A nanobody against a Streptomyces methyltransferase

A threonine near the end of a helix is the most distinctive residue at this site, meeting the starting nanobody through both packing and backbone hydrogen bonding. It belongs to the target, a Streptomyces methyltransferase type 11 domain-containing protein. All structures and outcomes here are computed, with no experimental measurements behind them.

Target: MSDDWTRDPAAAEPAEGPAWSGSDGAQAFAAVEAATDWLLGYPFVFRALSRRGIGAGSVLVDYGCGPGKVADRAARLLGARVIGVDTSPEMLALARAPGTAVAEFHLVEGGRTGGLADGCADAAMCSHVLASLPDEEAVLSVFTEVRRLLRPGGPFVLLSTDPDCGGTEYASLRIGGPGTVHAPGQGLTVRLRRTDGTWQEVRNHAWPVGRIPGLLERAGFRDVVQERPTVEQALDTADPELVRSRPWTGERERPPLVVTTALAA

Starting nanobody: EVQLQASGGGLVQAGGSLRLSCAASRSIASLNAVGWYRQAPGKQRELVASIFSTGRLNYPDSVKGRFAISRDNAENTVYLQMNSLKPEDTAVYYCNTQNFSGKNFWGQGTQVTVSS

Computed backbone of the complex, before any changes:
């Protein structure tokens, strides 16, 4: 019942430095519950990939794989050969846990994934990476590297939070406050619920949903489609026990996640 | 939540054929996978056949070439055609679906008994 969303004038400063950087950042990220993402995000990313034929026999890159939880789930669920990539050596250290179903992990250095050839992947997914990118050049650098990795016609599925959903009480997510349209790259404070029930503040960058298709097209993608998963859809696509575990009042009123799918041109 | 009803089991002589049906209460076109499993007394449940949403088929070697899974999305029904049946195919057969969270949903089983 009590939500931690209410403004607290004694609230600590947002986390400083690159989001989730260093050993402490990697450990903090690993403790994030991500309930809203497993309700309205990741299952719909997997569905979008599967609808485009991605499964056993496919190579799937998870750009920004973090500690590898989503990549591992995708490998087990879709049967694809999953390759996780991330800029954080500390995240990759966590991701290399014994028993992972992920086939490979690679460090991204200078905007490039040095161990991976052009066109090596049948598909790519990228979850929540936009929020760490401060400007259009950074976004285009990521999208261009994803495009390089994909064979022509390969689908790219991007999961992002709508920055204009501020002020709504979500179970595991707080997005700044009620607000107007954000400028692209504008600073945005987000709180993420940890598995222990406490909240982690993170400084993010806002990427308005309507700007994403143009950025993808500039990076060499076509046929951009966006969907906003709802709790009603989650009854069939996500874990029904998760759907029943909470009222999801904010998520029902104002679904916060957007799944954007595009094809490498 | 999807409900599954399997039917079509029965007694058949070795070398015979049987066709199982599984009716789903919700659309099967939007699921990650549908399939059939079986469990003989005292044994673990094992995969018999599956169809993924990509169209990919999966069979263990023990039934490959003898069993064929198919689906009818308009009727929300999954079928298992079982040919060249052997006594070791005797089991309760269960239909199964899996959604994109990885959750599995099971029907009630239907008994298949293959006499020598």
């Amino acid at each position: 019942m009590s939500d931690d969303w209410t403004r607290d004038p004694a609230a600590a400063e947002p986390a400083e430095g690159p989001a989730w950087s260093g050993s402490d950042g990697a450990q903090a990220f690993a403790a994030v519950e991500a309930a809203t993402d497993w309700l309205l995000g990741y299952p719909f990313v997997f569905r979008a990939l599967s609808r485009r034929g991605i499964g056993a026999g496919s190579v799937l890159v998870d750009y920004g794989c973090g500690p590898g939880k989503v990549a591992d789930r995708a490998a087990r669920l879709l049967g694809a050969r999953v390759i996780g990539v991330d800029t954080s050596p500390e995240m990759l250290a966590l991701a290399r846990a014994p028993g992972t179903a992920v086939a490979e992990f690679h460090l991204v250095e200078g905007g490039r994934t040095g161990g991976l050839a052009d066109g090596c992947a049948d598909a790519a997914m990228c979850s929540h990476v936009l929020a760490s990118l401060p400007d259009e050049e950074a976004v285009l650098s990521v999208f261009t590297e994803v495009r390089r990795l994909l064979r022509p016609g390969g689908p790219f599925v991007l999961l992002s939070t709508d920055p204009d959903c501020g002020g709504t009480e979500y179970a595991s997510l707080r997005i700044g406050g009620p607000g107007t349209v954000h400028a692209p790259g504008q600073g945005l404070t987000v709180r993420l619920r940890r598995t222990d029930g406490t909240w982690q503040e993170v400084r993010n960058h806002a990427w308005p949903v309507g700007r994403i298709p143009g950025l993808l097209e500039r990076a060499g993608f076509r046929d951009v489609v966006q969907e906003r998963p709802t709790v009603e859809q989650a009854l069939d696509t996500a874990d029904p026990e998760l759907v029943r575990s909470r009222p999801w009042t904010g998520e029902r009123e104002r679904p916060p996640l957007v799944v954007t799918t595009a094809l490498a041109a | 939540e999807v409900q599954l009803q399997a039917s079509g089991g029965g007694l058949v002589q070795a070398g015979g054929s049987l066709r199982l049906s599984c009716a789903a209460s919700r659309s099967i076109a939007s699921l990650n996978a549908v399939g059939w499993y079986r469990q003989a007394p005292g044994k673990q449940r094992e995969l018999v056949a599956s169809i993924f949403s990509t169209g990919r088929l999966n069979y263990p070697d023990s039934v490959k070439g003898r069993f064929a899974i198919s689906r009818d999305n308009a009727e929300n029904t999954v079928y298992l055609q079982m040919n060249s049946l052997k006594p070791e195919d005797t089991a309760v057969y269960y239909c199964n679906t899996q959604n994109f969270s990885g959750k599995n949903f099971w029907g009630q089983g239907t008994q298949v008994t293959v006499s020598s």

Numbering runs sequentially along each chain, without an antibody scheme. The threonine is the target's T237. Every substitution is in the binder, and each variant is built on the best design so far.

The first variant is G102Y, at a CDR3 glycine that grazes the target's L77. It is predicted to be a far weaker hit than the starting design. No reliable pose emerges, suggesting that the loop lacks room for a ring or needs glycine's flexibility.

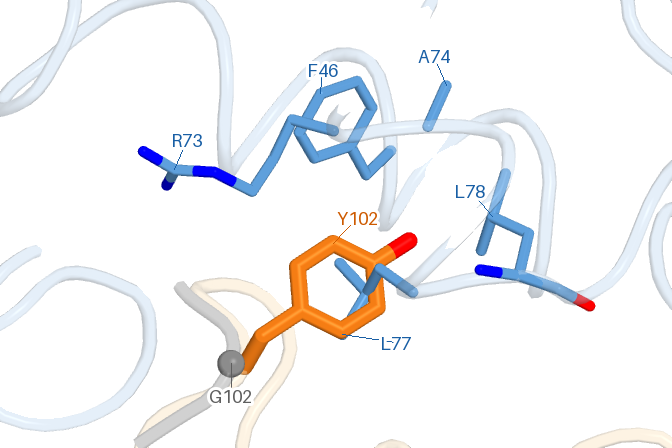
G102Y laid onto the earlier pose near target R73 and L77, with the old residue gray, the new orange and the target blue. Here and below, any dashes link polar atoms that lie close in one sampled model; the text follows the consensus of the predictions, so the two can differ.

In T54N/S101N, the CDR2 threonine lies against target G53, while the CDR3 serine hydrogen-bonds to the backbone of target T237 and D239. The variant is predicted to associate less readily. N101 adds a backbone hydrogen bond to target R73 but drops the one to D239, and binder N99 and K103 lose contacts too, so the loop may have shifted.

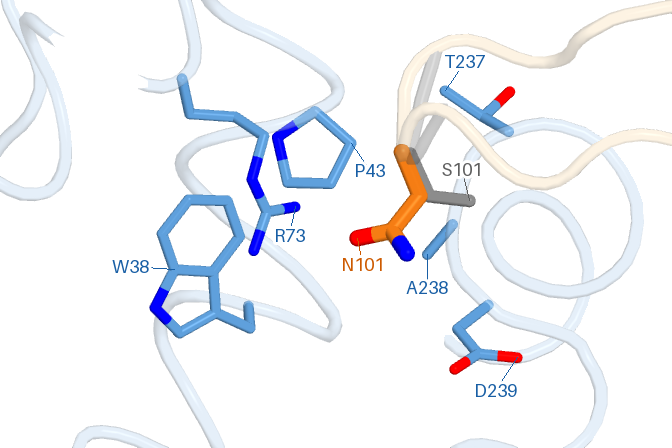
S101N beside target R73, T237, A238 and D239.

R56Y/F100W changes an arginine touching target A56 and a phenylalanine nestled among target P43, F46, R47, S50 and T237. This binder is expected to stick less well. Both new rings keep the old contacts, and binder K103 leaves target P240, which hardly explains the result.

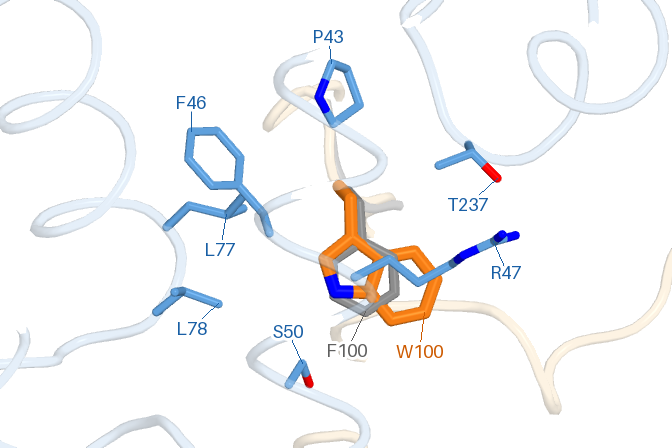
F100W among target P43, F46, R47, S50 and T237.

N32F replaces a CDR1 asparagine that touches target L77 and hydrogen-bonds to its backbone. As modeled, it impairs binding. The ring reaches target L77 and L78 but cannot form the hydrogen bond, which probably matters more than added hydrophobic contact.

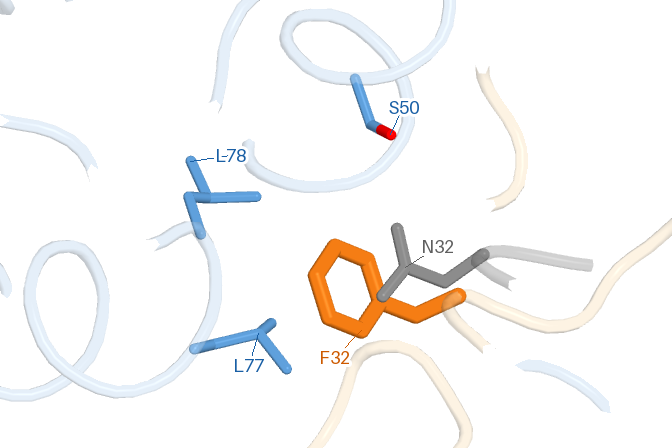
N32F near target S50, L77 and L78.

S30N/T54G/S101D alters a serine with no lasting partner, the threonine against target G53 and the serine bonded to target T237 and D239. The prediction is a far weaker hit. N30 hydrogen-bonds to target R51, G54 only brushes target S50, and D101 sits near the like-charged target D239 without the serine's hydrogen bonds. Blame cannot be assigned to any one substitution.

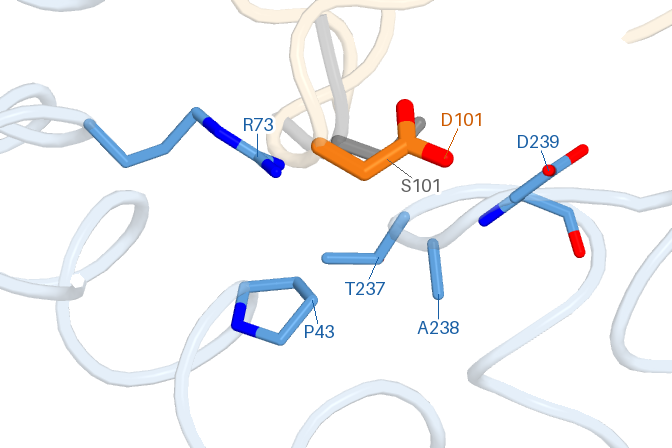
S101D near target R73, T237, A238 and D239.

F100S/F105I removes the ring nestled against target P43, R47 and T237 and another resting on target P240. Association is predicted to be much poorer. No trustworthy pose remains, plausibly because so much aromatic packing disappears at once.

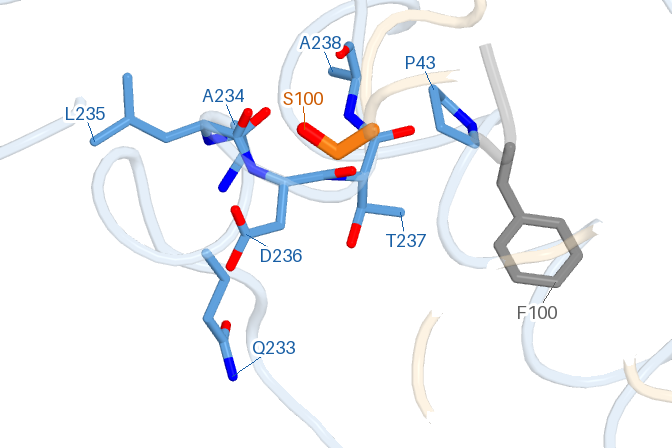
F100S laid onto the earlier pose near target P43 and T237.

R26G/S53Y/S101N changes an arginine salt-bridged to target D236, a serine hydrogen-bonded to target S50 and the serine bonded to the target backbone at T237 and D239. The binder is predicted to stick far worse. Its placement is uncertain, so the lost charge and added bulk are only suspects.

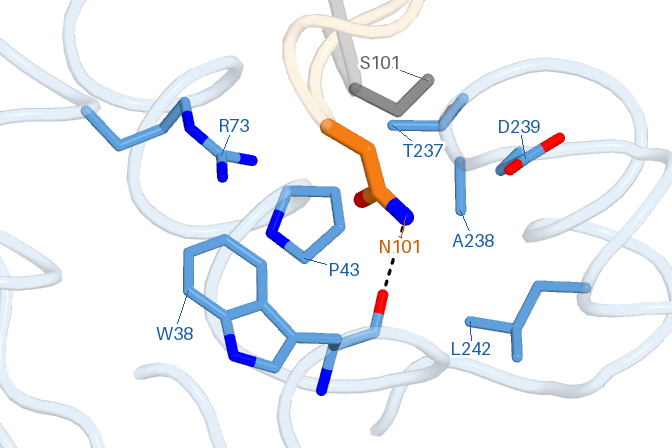
S101N near target R73, T237, A238 and D239.

S30N alone changes the CDR1 serine that has no lasting partner. In the model it enhances binding, and it is carried forward. The longer amide hydrogen-bonds to target R51, apparently adding a contact without sacrificing any.

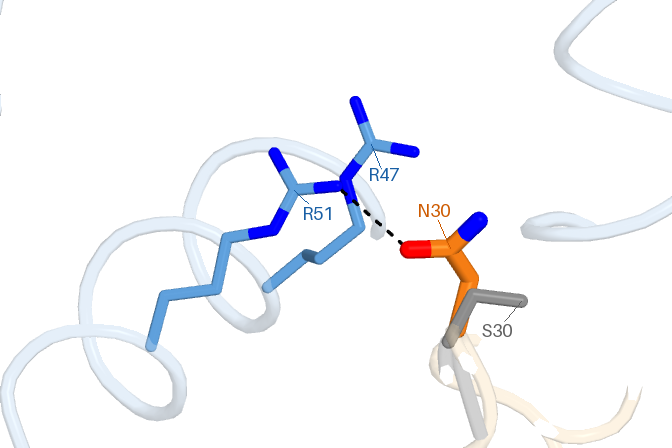
S30N beside target R47 and R51.

L31R/N32H/T54G replaces a leucine skimming target D236, the asparagine bonded to target L77 and the threonine against target G53. It is a stronger predicted hit and becomes the best design so far. R31 forms a salt bridge with D236, while H32 keeps the L77 bond and adds one to target S50. G54 bonds backbone to backbone with S50, and binder S53 gains bonds to the target backbone at S50 and R51. Better charge pairing and a closer CDR2 may outweigh some contacts lost by binder F100, though the credit cannot be divided.

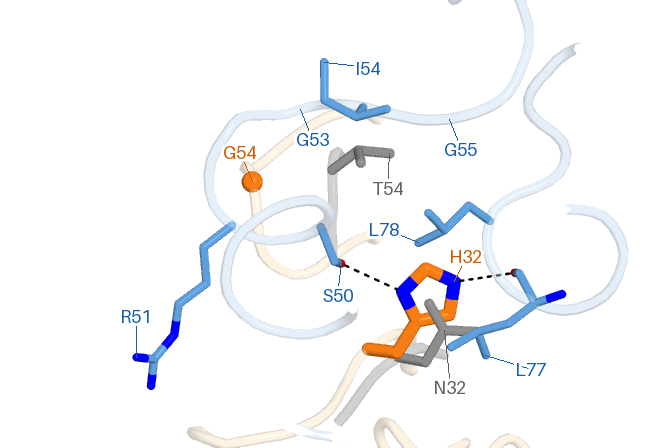
N32H and T54G near target S50, R51, L77 and L78.

S101T/K103R/F105V changes the backbone-bonding serine, a lysine now salt-bridged to target D239 and the ring on target P240. The variant is computed to associate less readily than the best design so far. R103 pairs with target D239 and E241, but T101 gives up the bonds to target T237 and D239, and V105 falls short of the target. Those losses may outweigh the extra pairing.

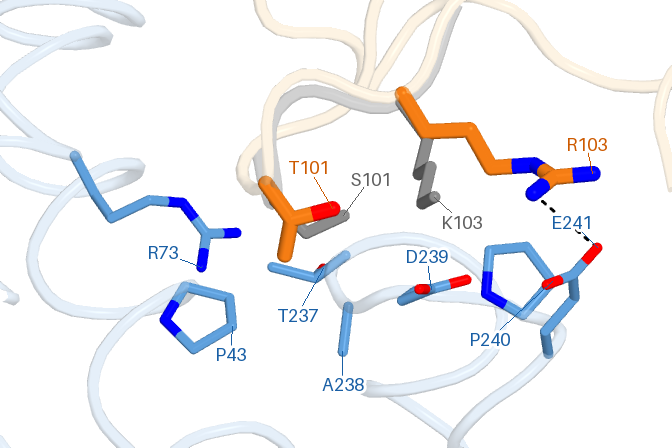
S101T and K103R near target T237, D239, P240 and E241.

R31N/H32I/S53Q replaces the arginine paired with target D236, the histidine bonded to target S50 and L77, and the serine bonded to target S50 and R51. This binder is expected to stick worse. Q53 retains hydrogen bonding, but N31 loses the salt bridge and I32 offers only nonpolar contact, a likely cost on this polar surface.

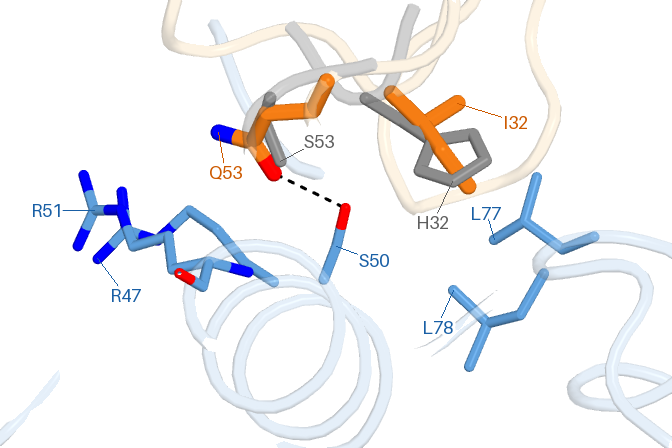
S53Q and H32I near target S50, R51, L77 and L78.

F100W by itself enlarges the ring that now contacts target R47, S50 and T237. It appears to impair binding in the model. The indole also reaches target P43, F46 and L77 and hydrogen-bonds to S50, while binder K103 switches from target D239 to E241. The extra contacts do not explain the decline, though the larger ring may displace the loop.

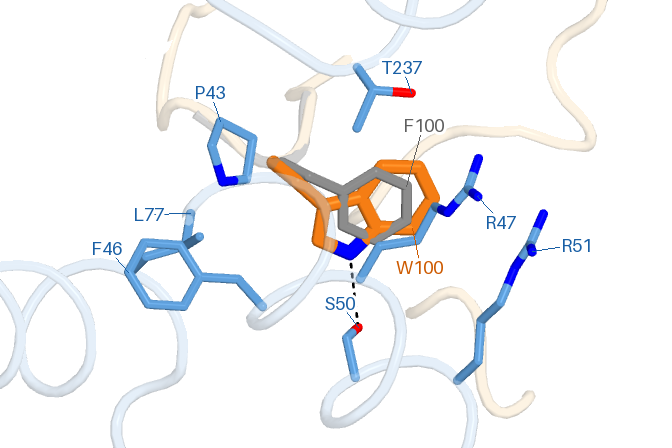
F100W among target P43, F46, R47, S50, L77 and T237.

H32F swaps out the histidine hydrogen-bonded to target S50 and L77. The result is a weaker predicted hit. Phenylalanine touches the same residues without those bonds, and binder S53 loses its hold on the target backbone. As with N32F, the position seems to need a polar group.

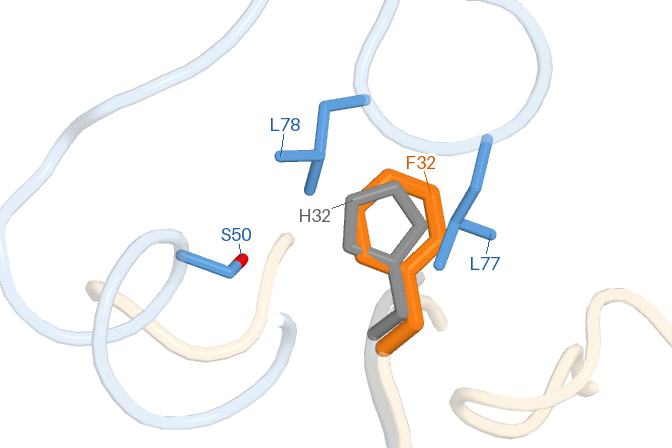
H32F beside target S50, L77 and L78.

F100L/G102K replaces the ring against target R47, S50 and T237 and the glycine grazing target L77. The variant is predicted to associate far less readily. There is no dependable pose to inspect, and either the missing ring or the long side chain at 102 could be responsible.

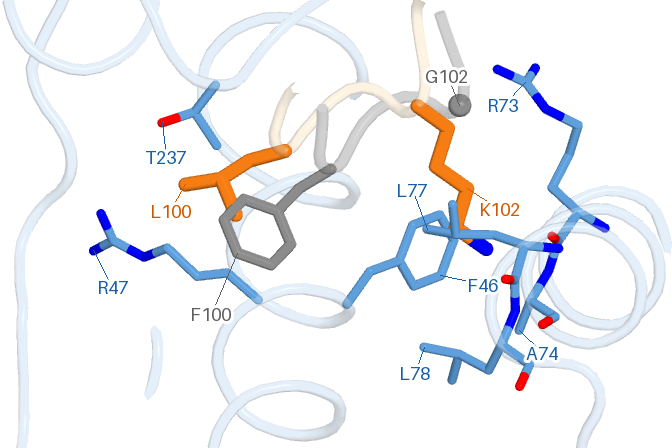
F100L and G102K laid onto the earlier pose near target R47, R73, L77 and T237.

S53M/F100Y changes the serine bonded to target S50 and R51 and the ring against target R47, S50 and T237. The binder is expected to stick much less well. Y100 makes broad contact, but M53 loses all the serine's hydrogen bonds. That loss is a plausible cause, although tyrosine is not tested separately.

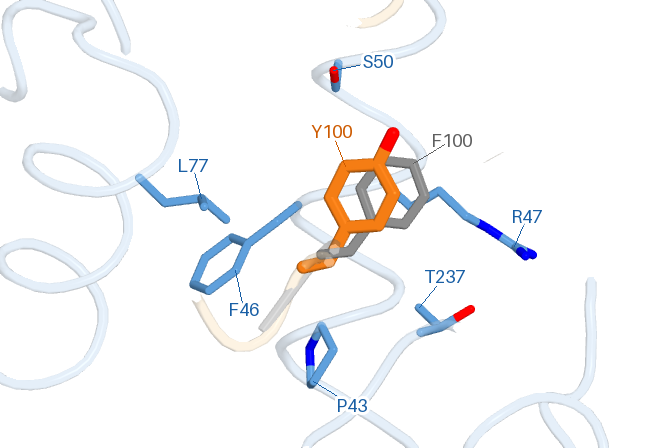
F100Y among target P43, F46, R47, S50, L77 and T237.

N58D/S101D alters a CDR2 asparagine with no regular partner and the serine bonded to target R73, T237 and D239. Modeled binding improves, and both substitutions are kept. D58 makes no steady contact, and D101 retains the backbone bond to R73 but lies near the like-charged D239. Binder R26 and R31 gain packing against target L235 and D236, while binder H32 loses its bond to target S50. The contacts give no clear explanation, and since S101D also appears in a much poorer variant, context probably matters.

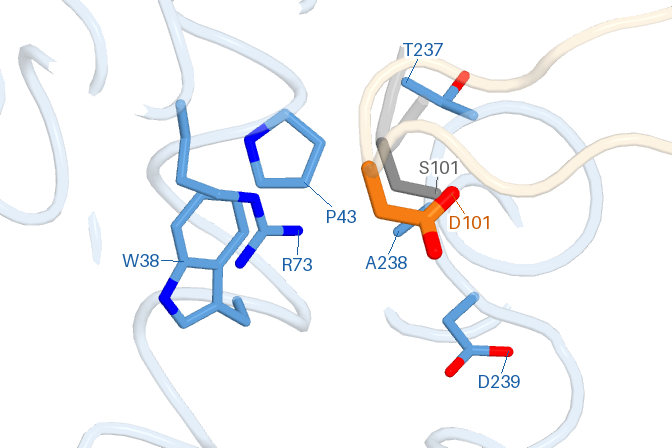
S101D beside target R73, T237, A238 and D239.

G102N puts an amide on the glycine grazing target L77. It is predicted to be a weaker hit than the best design so far. N102 contacts target R73 and L77, but binder D101 loses its backbone bond to R73, suggesting that even a modest side chain disturbs this loop.

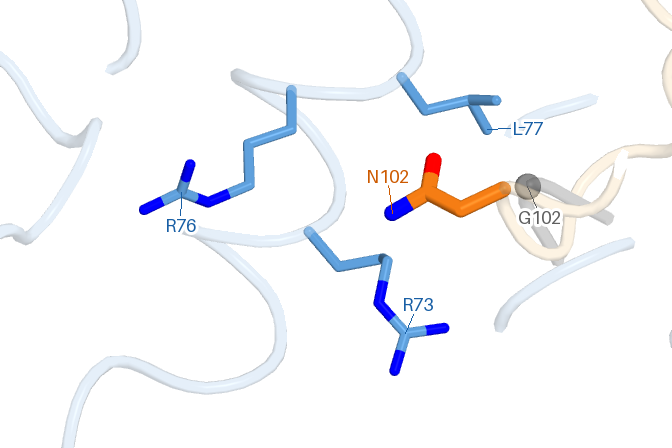
G102N near target R73, R76 and L77.

The best design overall carries S30N/L31R/N32H/T54G/N58D/S101D. It is predicted to bind far better than the start, with a confidently modeled interface.

Final nanobody: EVQLQASGGGLVQAGGSLRLSCAASRSIANRHAVGWYRQAPGKQRELVASIFSGGRLDYPDSVKGRFAISRDNAENTVYLQMNSLKPEDTAVYYCNTQNFDGKNFWGQGTQVTVSS

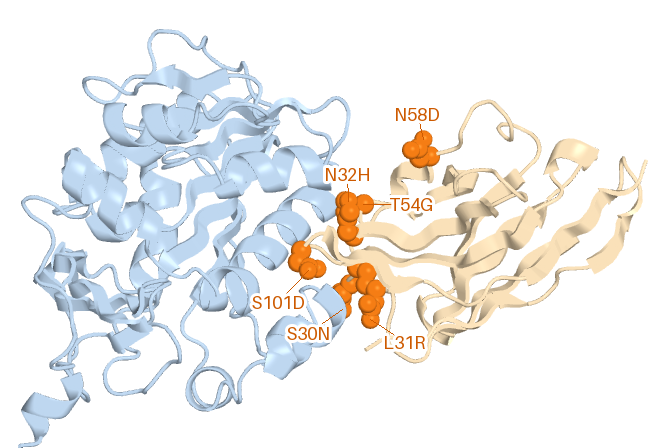
The final complex, with the target pale blue, the binder pale orange and the side chains that differ from the start as orange spheres.

The predictions favor a binder with phenylalanine at 100, set among target P43, F46, R47, S50, L77 and T237, and glycine at 102. Around that core they favor polar residues: asparagine at 30 for target R51, histidine at 32 for the backbone of target L77, and serine at 53 for target S50. The target's acidic stretch is met by positive charges, with binder R26 and R31 at D236 and binder K103 at D239 and E241, while binder F105 covers target P240. Binder G54, D58 and D101 belong to the best design, but their individual value is unresolved.

The predictions argue against adding a side chain at 102, enlarging or removing the ring at 100, and trading hydrogen bonds at 32 or 53 for hydrophobic bulk. On this target, touching more residues does not by itself improve predicted binding.